Substitutions in a nanobody against a thioesterase-like protein

The target is Fluoroacetyl-CoA-specific thioesterase-like domain-containing protein: MKDALKPGLAYEFRYQVPLERTVPHLLPESEEFQQMPKVLASGFMVGLIEWACIQAIKPFLDWPREQTVGIGFQLSHSAPTPPGHTVTIRVELSQVEGRKLTFMVQAADESELISQGVHERFIIDADRFRIKAASKAR

The starting nanobody (VHH), numbered sequentially rather than by an antibody scheme: QVQLQESGGGLVQAGGSLRLSCAASGSISGVYAMTWYRQAPGKQREWVATMDKRGKTAYASSVEGRFTLSRDNAKNTVYLQMNSLKPEDTAVYYCNLWSPRGDYWGQGTQVTVSS

Modelled complex:
Amino acid sequence: MKDALKPGLAYEFRYQVPLERTVPHLLPESEEFQQMPKVLASGFMVGLIEWACIQAIKPFLDWPREQTVGIGFQLSHSAPTPPGHTVTIRVELSQVEGRKLTFMVQAADESELISQGVHERFIIDADRFRIKAASKAR
Amino acid sequence: QVQLQESGGGLVQAGGSLRLSCAASGSISGVYAMTWYRQAPGKQREWVATMDKRGKTAYASSVEGRFTLSRDNAKNTVYLQMNSLKPEDTAVYYCNLWSPRGDYWGQGTQVTVSS
């Protein structure tokens, strides 16, 4: 299972953008965001890129005990996408360094490229991670 | 259905220049991206540079300032001008075209930079 997780793994992810993934919905408590244009929010686009990477590698993990967390992003967001339009995300695993995974990423909507860059994820044991996170809470 | 042909590779001394071409068998004006990748012996393929349909470019940090993308839509061709070449730029360079219809790759062109 782990041995088959190697550089060159590629995956394509498609997502039709609902109104609820536009800028006014990113942080509903923000009056500033509520007044901003109804286009795909960068924060939700980053979430879609994470989800694409998660789906790409899930077959190679002991899911849900083995999971990944995002540890780095270098991504552009170079064009707006209206709600109702489809985003296509392609990811390729470019490097495996122990538990650290590096992805090359591109995303396009129906018209043009909207994102290009690199995303890093780290393989975790979900129970140990949950315990570590809980230890920060008092 | 789209075919890509890279050309312009060769042997060059460090500090020299080469211009790579990627000619497509169909129109490139409506594609999402034209991307150059490279792969050196014993290494993984790495991203080099991308041009979108509007002509916006992005470059890997290792080549920024030395490499320049351009295109000729009438010839359906993207060019990679490579200046100030270093031995670490030695690789097979691949052109990729990503469009709503598909993801197409060329066969690659060898670039060798000697000391």
């Amino acid at each position: 299972m782990k041995d088959a997780l190697k550089p060159g793994l590629a995956y394509e992810f498609r997502y039709q953008v609902p109104l609820e993934r536009t800028v006014p919905h990113l942080l509903p408590e923000s009056e500033e965001f509520q007044q901003m244009p109804k286009v795909l929010a960068s924060g939700f686009m980053v979430g879609l890129i994470e989800w694409a990477c998660i789906q790409a590698i899930k077959p190679f993990l002991d899911w849900p005990r083995e999971q990944t967390v995002g540890i780095g992003f270098q991504l552009s967001h170079s064009a707006p996408t209206p709600p109702g339009h489809t985003v296509t995300i392609r990811v390729e695993l470019s490097q495996v360094e122990g538990r650290k995974l590096t992805f090359m990423v591109q995303a396009a909507d129906e018209s043009e490229l909207i994102s290009q860059g690199v995303h890093e994820r780290f393989i975790i044991d979900a129970d140990r991670f949950r315990i570590k996170a809980a230890s920060k809470a008092r | 259905q789209v075919q890509l042909q890279e050309s312009g590779g060769g042997l060059v001394q460090a500090g020299g220049s080469l211009r790579l071409s990627c000619a497509a068998s169909g129109s490139i004006s409506g594609v999402y991206a034209m991307t150059w990748y490279r792969q050196a012996p014993g290494k993984q393929r790495e991203w080099v540079a991308t041009m979108d349909k509007r002509g916006k470019t992005a470059y890997a940090s290792s080549v920024e300032g030395r490499f320049t993308l351009s295109r000729d839509n009438a010839k359906n061709t993207v060019y990679l001008q490579m200046n100030s070449l270093k031995p670490e730029d030695t690789a097979v360079y691949y052109c990729n075209l990503w469009s709503p219809r598909g993801d197409y790759w060329g066969q690659g062109t060898q670039v060798t930079v000697s000391s």

Every structure and binding outcome here is a computed prediction, not a measurement.

1. The first variant carries R101S in CDR3, replacing an arginine that makes no consistent contact with the target. The result is a predicted gain, and this becomes the working design. Serine makes no lasting contact either, but in CDR2, D52 and K53 gain hydrogen bonds to the target backbone at L113 and E110, respectively, and K53 settles against target S111. The benefit is probably indirect.

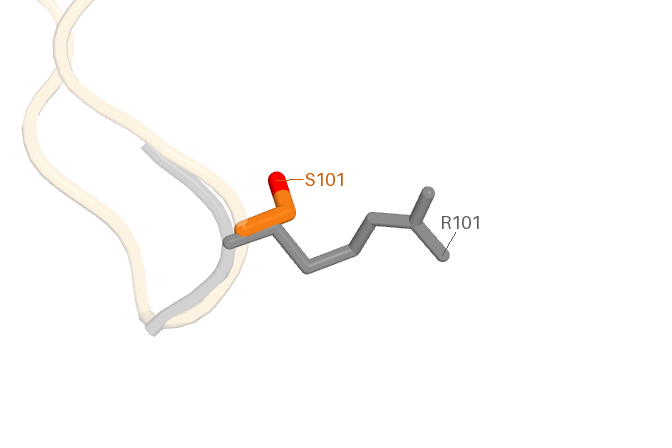
R101S, with the old side chain gray and the new one orange; target residues, blue in close-ups, are too distant to appear here. Throughout, dashed lines are the polar contacts of just the one model drawn; the description keeps to bonds found in a majority of the models.

2. T35E in CDR1 is paired with D52T in CDR2. T35 hydrogen-bonds to target Q106, while D52 touches target L113 and bonds to its backbone, close to the like charge of target E112. The variant scores far below the working design. The model cannot place it reliably, so its contacts are unknown. Burying a charged glutamate or disturbing the backbone bond could each be responsible.

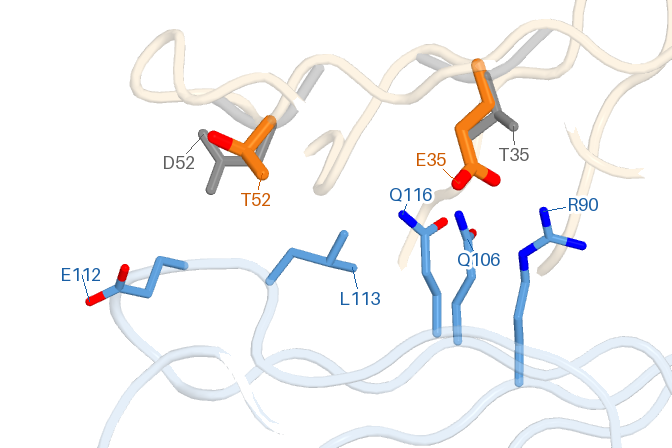
T35E and D52T, with target R90, Q106, E112, L113 and Q116.

3. D103Q neutralizes a CDR3 aspartate that forms a salt bridge with target R90 but also lies near the negatively charged target E92. The prediction is essentially unchanged, and D103 stays. Glutamine hydrogen-bonds to R90 and reaches target A10. In the framework, W105 gains contact with target M104, while R45 loses its salt bridge to E92. These gains and losses appear to cancel.

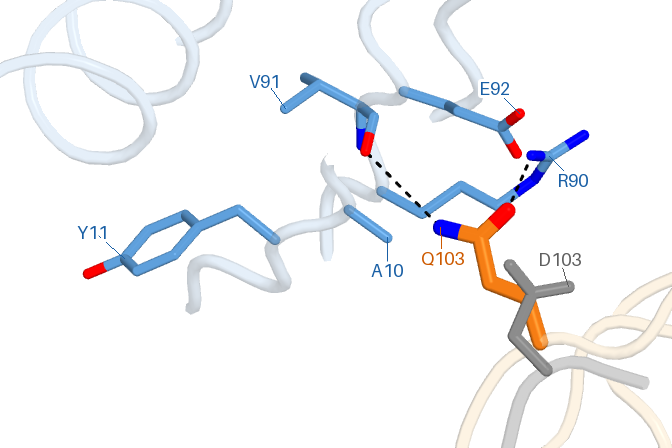
D103Q, with target A10, R90 and E92.

4. T35N and R54Y alter the CDR1 hydrogen-bond partner of target Q106 and a CDR2 arginine that forms a salt bridge with target E112. The pair comes out about level with the working design and is not kept. N35 preserves the hydrogen bond, and Y54 rests against E112 without the charge pairing. Binder Y32 gains contacts with target D109, S111 and E112, but binder Y37 loses its hydrogen bond to target R90, as do binder W47 and T50 to target Q116. The exchange seems roughly even.

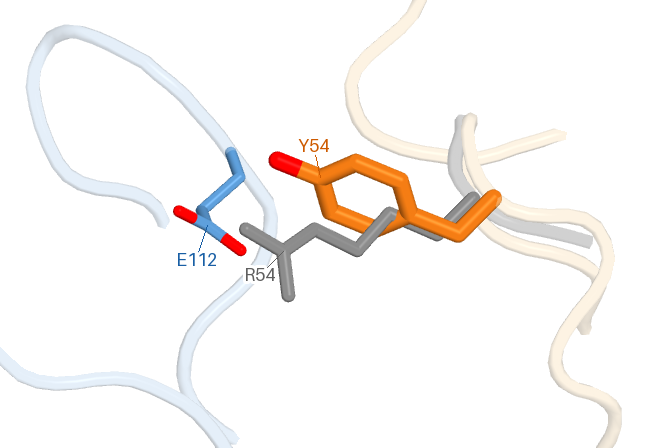
R54Y, with target E112.

5. A58Y and N96Y introduce tyrosines at a CDR2 alanine that only grazes target Q116 and a CDR3 asparagine that hydrogen-bonds to target R90. A large predicted loss follows, and both are dropped. No dependable binding geometry emerges. A bulky ring at position 96 might break the bond to R90 and crowd its neighbors, though the pairing leaves the cause open.

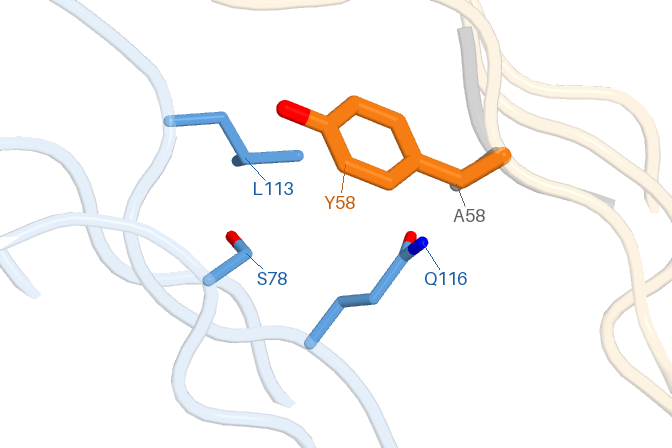
A58Y, with target S78, L113 and Q116.

6. D52S shortens the CDR2 residue that bonds to the backbone of target L113, and removes its negative charge from beside target E112. The modelled interaction gets much weaker, so D52 remains. The variant has no well-defined position on the target. Easing a repulsion sounds helpful, but aspartate's reach and ability to accept a backbone hydrogen bond probably matter more here.

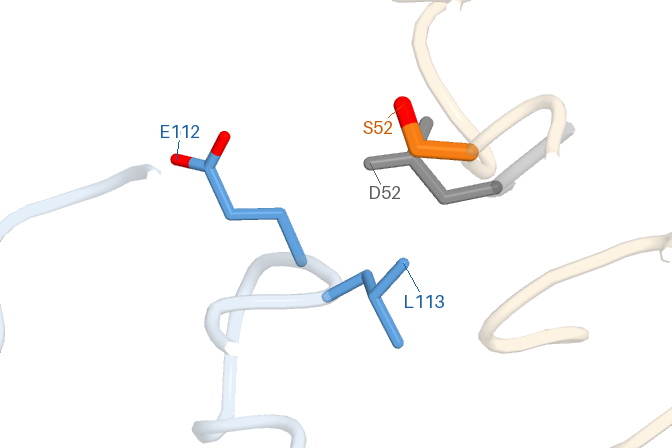
D52S, with target E112 and L113.

7. A33S adds a hydroxyl to a CDR1 alanine in faint contact with target Q106 and L113. This variant comes out far behind in the prediction and is set aside. There is no trustworthy complex to inspect, and alanine's light contacts do not explain so large an effect. One possibility is that the hydroxyl would be buried beside the leucine without a hydrogen-bond partner.

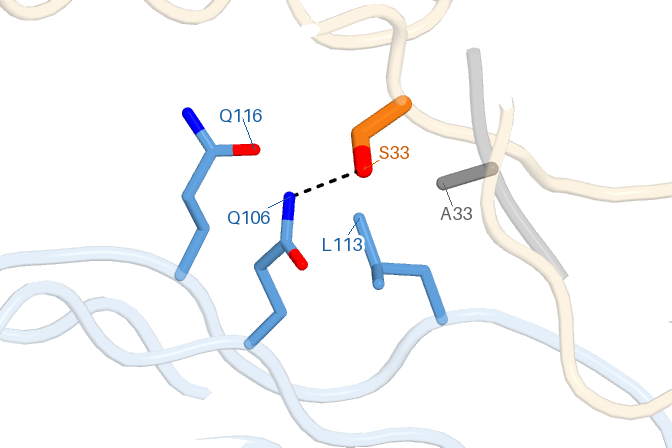
A33S, with target Q106, L113 and Q116.

8. W98K replaces the CDR3 tryptophan that lies across the target's strands at T88, I89, R90, Q106, A107 and A108 and hydrogen-bonds to target E12. The modelled interface deteriorates sharply, and tryptophan is retained. The lysine variant cannot be positioned with any certainty. A thin, flexible chain presumably cannot cover the same surface as a broad ring, and its positive charge would sit near R90.

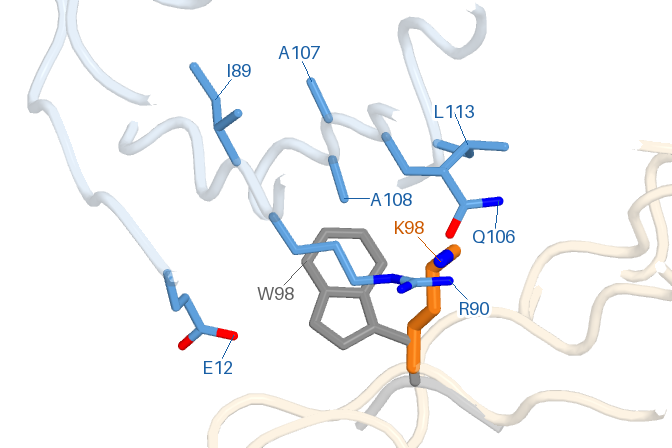
W98K, with target E12, I89, R90, Q106, A107 and A108.

9. R54G and K56L remove two positive charges from CDR2, each of which forms a salt bridge with target E112. The predicted loss is large, leaving the working design as it is. The model finds no convincing arrangement for this variant. Depriving E112 of both partners while binder D52 remains nearby is a plausible cause, and glycine may also loosen the loop.

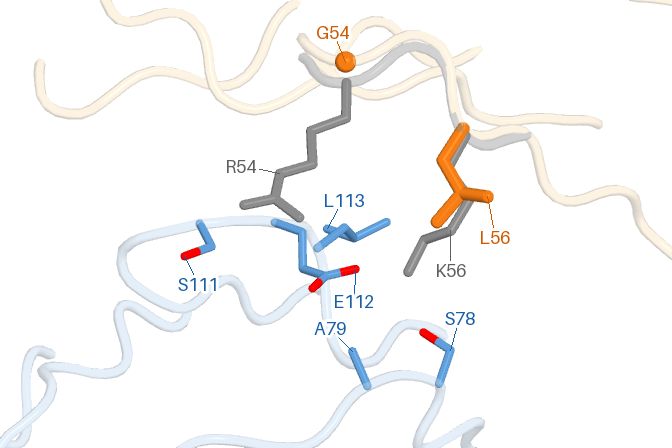
R54G and K56L, with target S78, S111, E112 and L113.

10. R54S and D103N put neutral polar residues in place of the CDR2 arginine paired with target E112 and the CDR3 aspartate paired with target R90. The variant scores above the working design, and both substitutions are carried forward. S54 has no regular target contact, while N103 lies against R90 and hydrogen-bonds to it. As with D103Q, binder W105 gains contact with target M104 and binder R45 loses its salt bridge to target E92. Relief of the repulsion with E92 may help, and binder K56 may be partner enough for E112, but neither substitution can be credited alone.

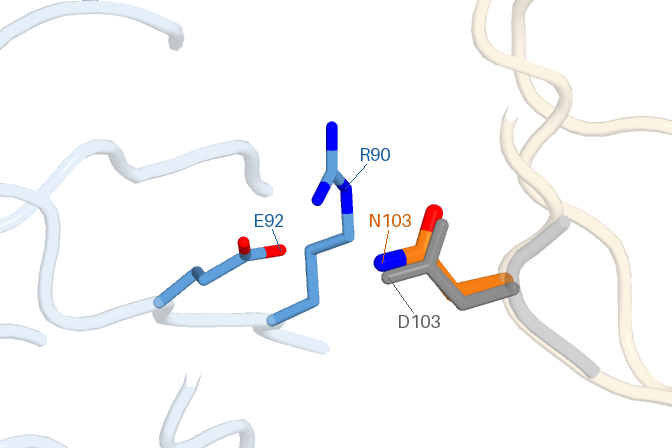
D103N, with target R90 and E92.

11. A58F returns to the CDR2 alanine that just brushes target Q116, this time leaving binder N96 intact. The modelled interaction gets stronger, and F58 joins the working design. Its ring reaches target S78 and L113, although binder W98 loses its own contact with L113. Phenylalanine likely covers surface that alanine leaves exposed. This also casts suspicion on N96Y in variant 5, though tyrosine's hydroxyl at position 58 could have contributed there.

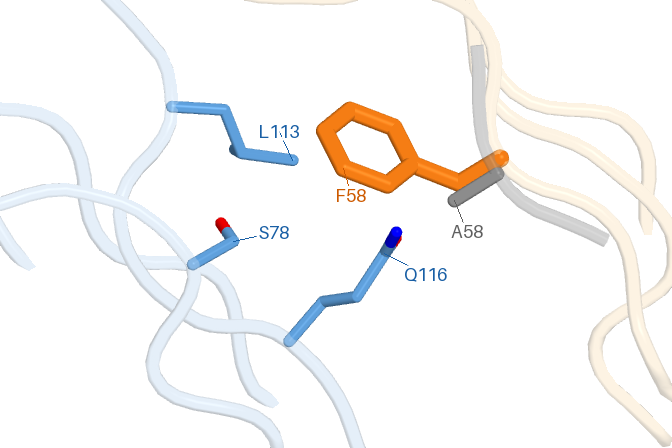
A58F, with target S78, L113 and Q116.

12. A33V places a larger, branched nonpolar side chain at the CDR1 site that lightly touches target Q106 and L113. It comes out behind in the prediction, so alanine stays. Valine does make fuller contact with L113, but binder R45 loses contact with target M104, and binder N103 and W105 lose the hydrogen bonds they make to target E92 in the working design. The extra bulk may nudge the nanobody enough that a local contact costs distant ones.

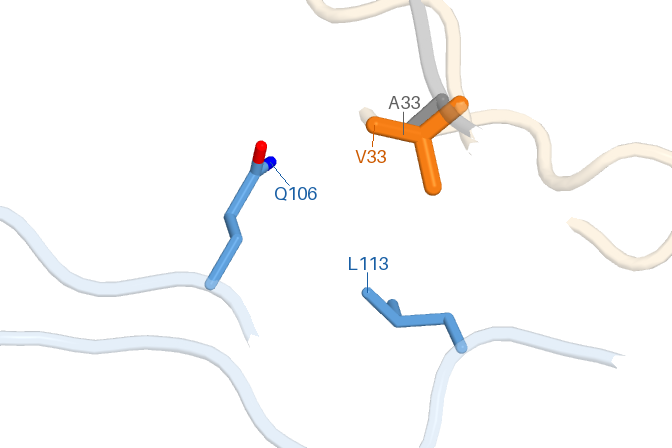
A33V, with target Q106 and L113.

13. W98Y exchanges one aromatic residue for another where CDR3 covers target T88 to R90 and Q106 to A108 and hydrogen-bonds to target E12. The variant scores far below the working design and is discarded. Its placement is too uncertain to assign contacts. Taken with W98K, this suggests that the site depends on tryptophan's particular size and the position of its ring NH, which tyrosine does not reproduce.

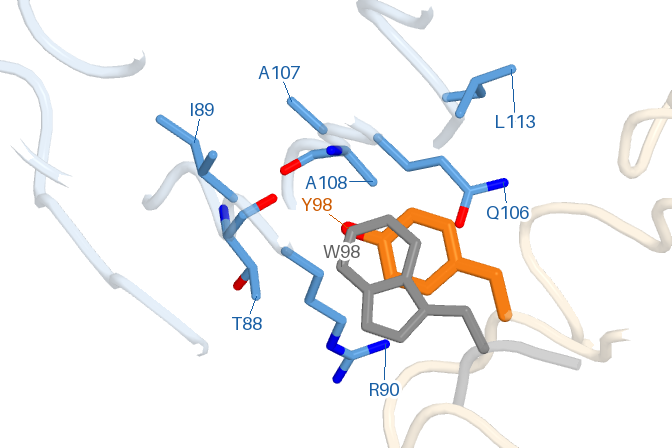
W98Y, with target T88, I89, R90, Q106, A107 and A108.

14. T50V swaps a hydroxyl for a methyl group on a CDR2 threonine that touches and hydrogen-bonds to target Q116. The modelled interface improves, and V50 is adopted. Valine keeps contact with Q116 and adds target L113, even though its own position and binder W47 both lose their hydrogen bonds to Q116. With the shape nearly unchanged, nonpolar contact beside the leucine seems worth more than those bonds.

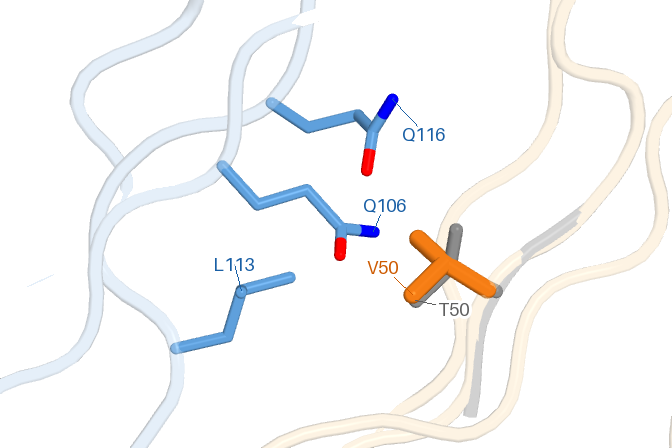
T50V, with target Q106, L113 and Q116.

15. V50F and S99R enlarge the CDR2 valine nestled against target L113 and Q116 and a CDR3 serine in marginal contact with target E12. Together they bring a large predicted loss, and neither is kept. The nanobody shifts on the target: F50 now meets target M104, G117 and V118, and R99 meets L113. Framework Y37 and W47 find new contacts at target E92 and S94, but binder Y32 leaves target T88 and A108, and binder T35 loses its bond to target Q106. One or both larger side chains probably cannot fit the earlier arrangement.

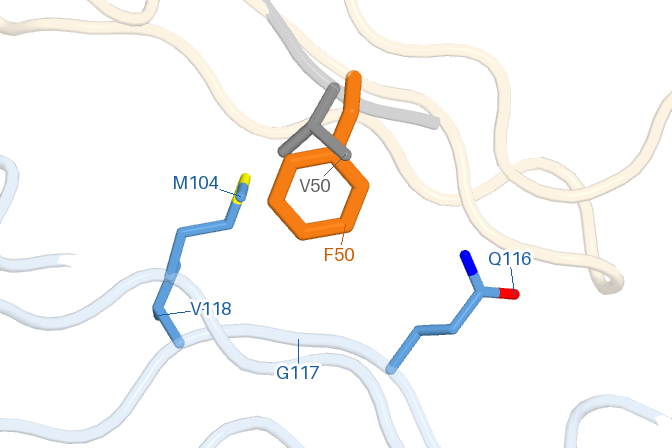
V50F, with target M104, Q116, G117 and V118.

The best design is variant 14, which combines T50V, R54S, A58F, R101S and D103N. It comes out far ahead of the starting nanobody in the prediction, and its interface is modelled with confidence.

Its sequence is: QVQLQESGGGLVQAGGSLRLSCAASGSISGVYAMTWYRQAPGKQREWVAVMDKSGKTFYASSVEGRFTLSRDNAKNTVYLQMNSLKPEDTAVYYCNLWSPSGNYWGQGTQVTVSS

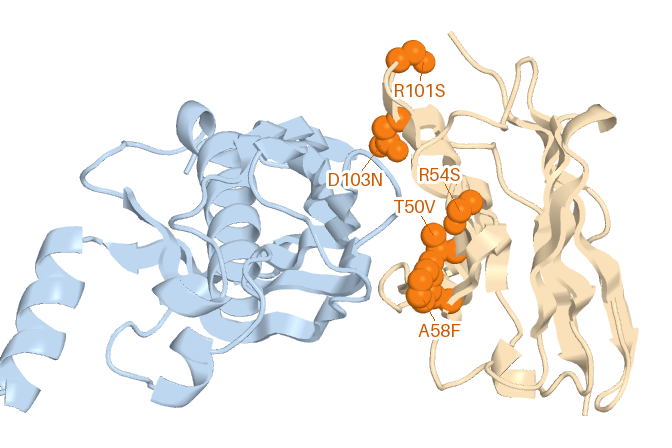
The whole final complex, with the target pale blue, the binder pale orange and the side chains that differ from the start as orange spheres.

Against this target, the predictions favor a tryptophan at binder position 98, spread over the strands around target R90 and Q106. They favor polar partners nearby: Y37, N96 and a neutral N103 hydrogen-bond to R90, and T35 to Q106. The framework also contributes, with R45 and W105 against target M104 and Q44 bonded to target Q95.

Around target L113, the preference is for nonpolar side chains of fitting size: alanine at binder position 33, valine at 50 and phenylalanine at 58. The target loop from E110 to L113 is held by backbone hydrogen bonds from binder D52 and K53 and a salt bridge from K56, while serine serves at 54 and 101.

The predictions argue against replacing W98 or D52 and against adding polarity or bulk at 33. Less certainly, because these substitutions come in pairs, they also disfavor glutamate at 35, aromatic rings at 50 or 96, arginine at 99, and removing the positive charges at 54 and 56 together.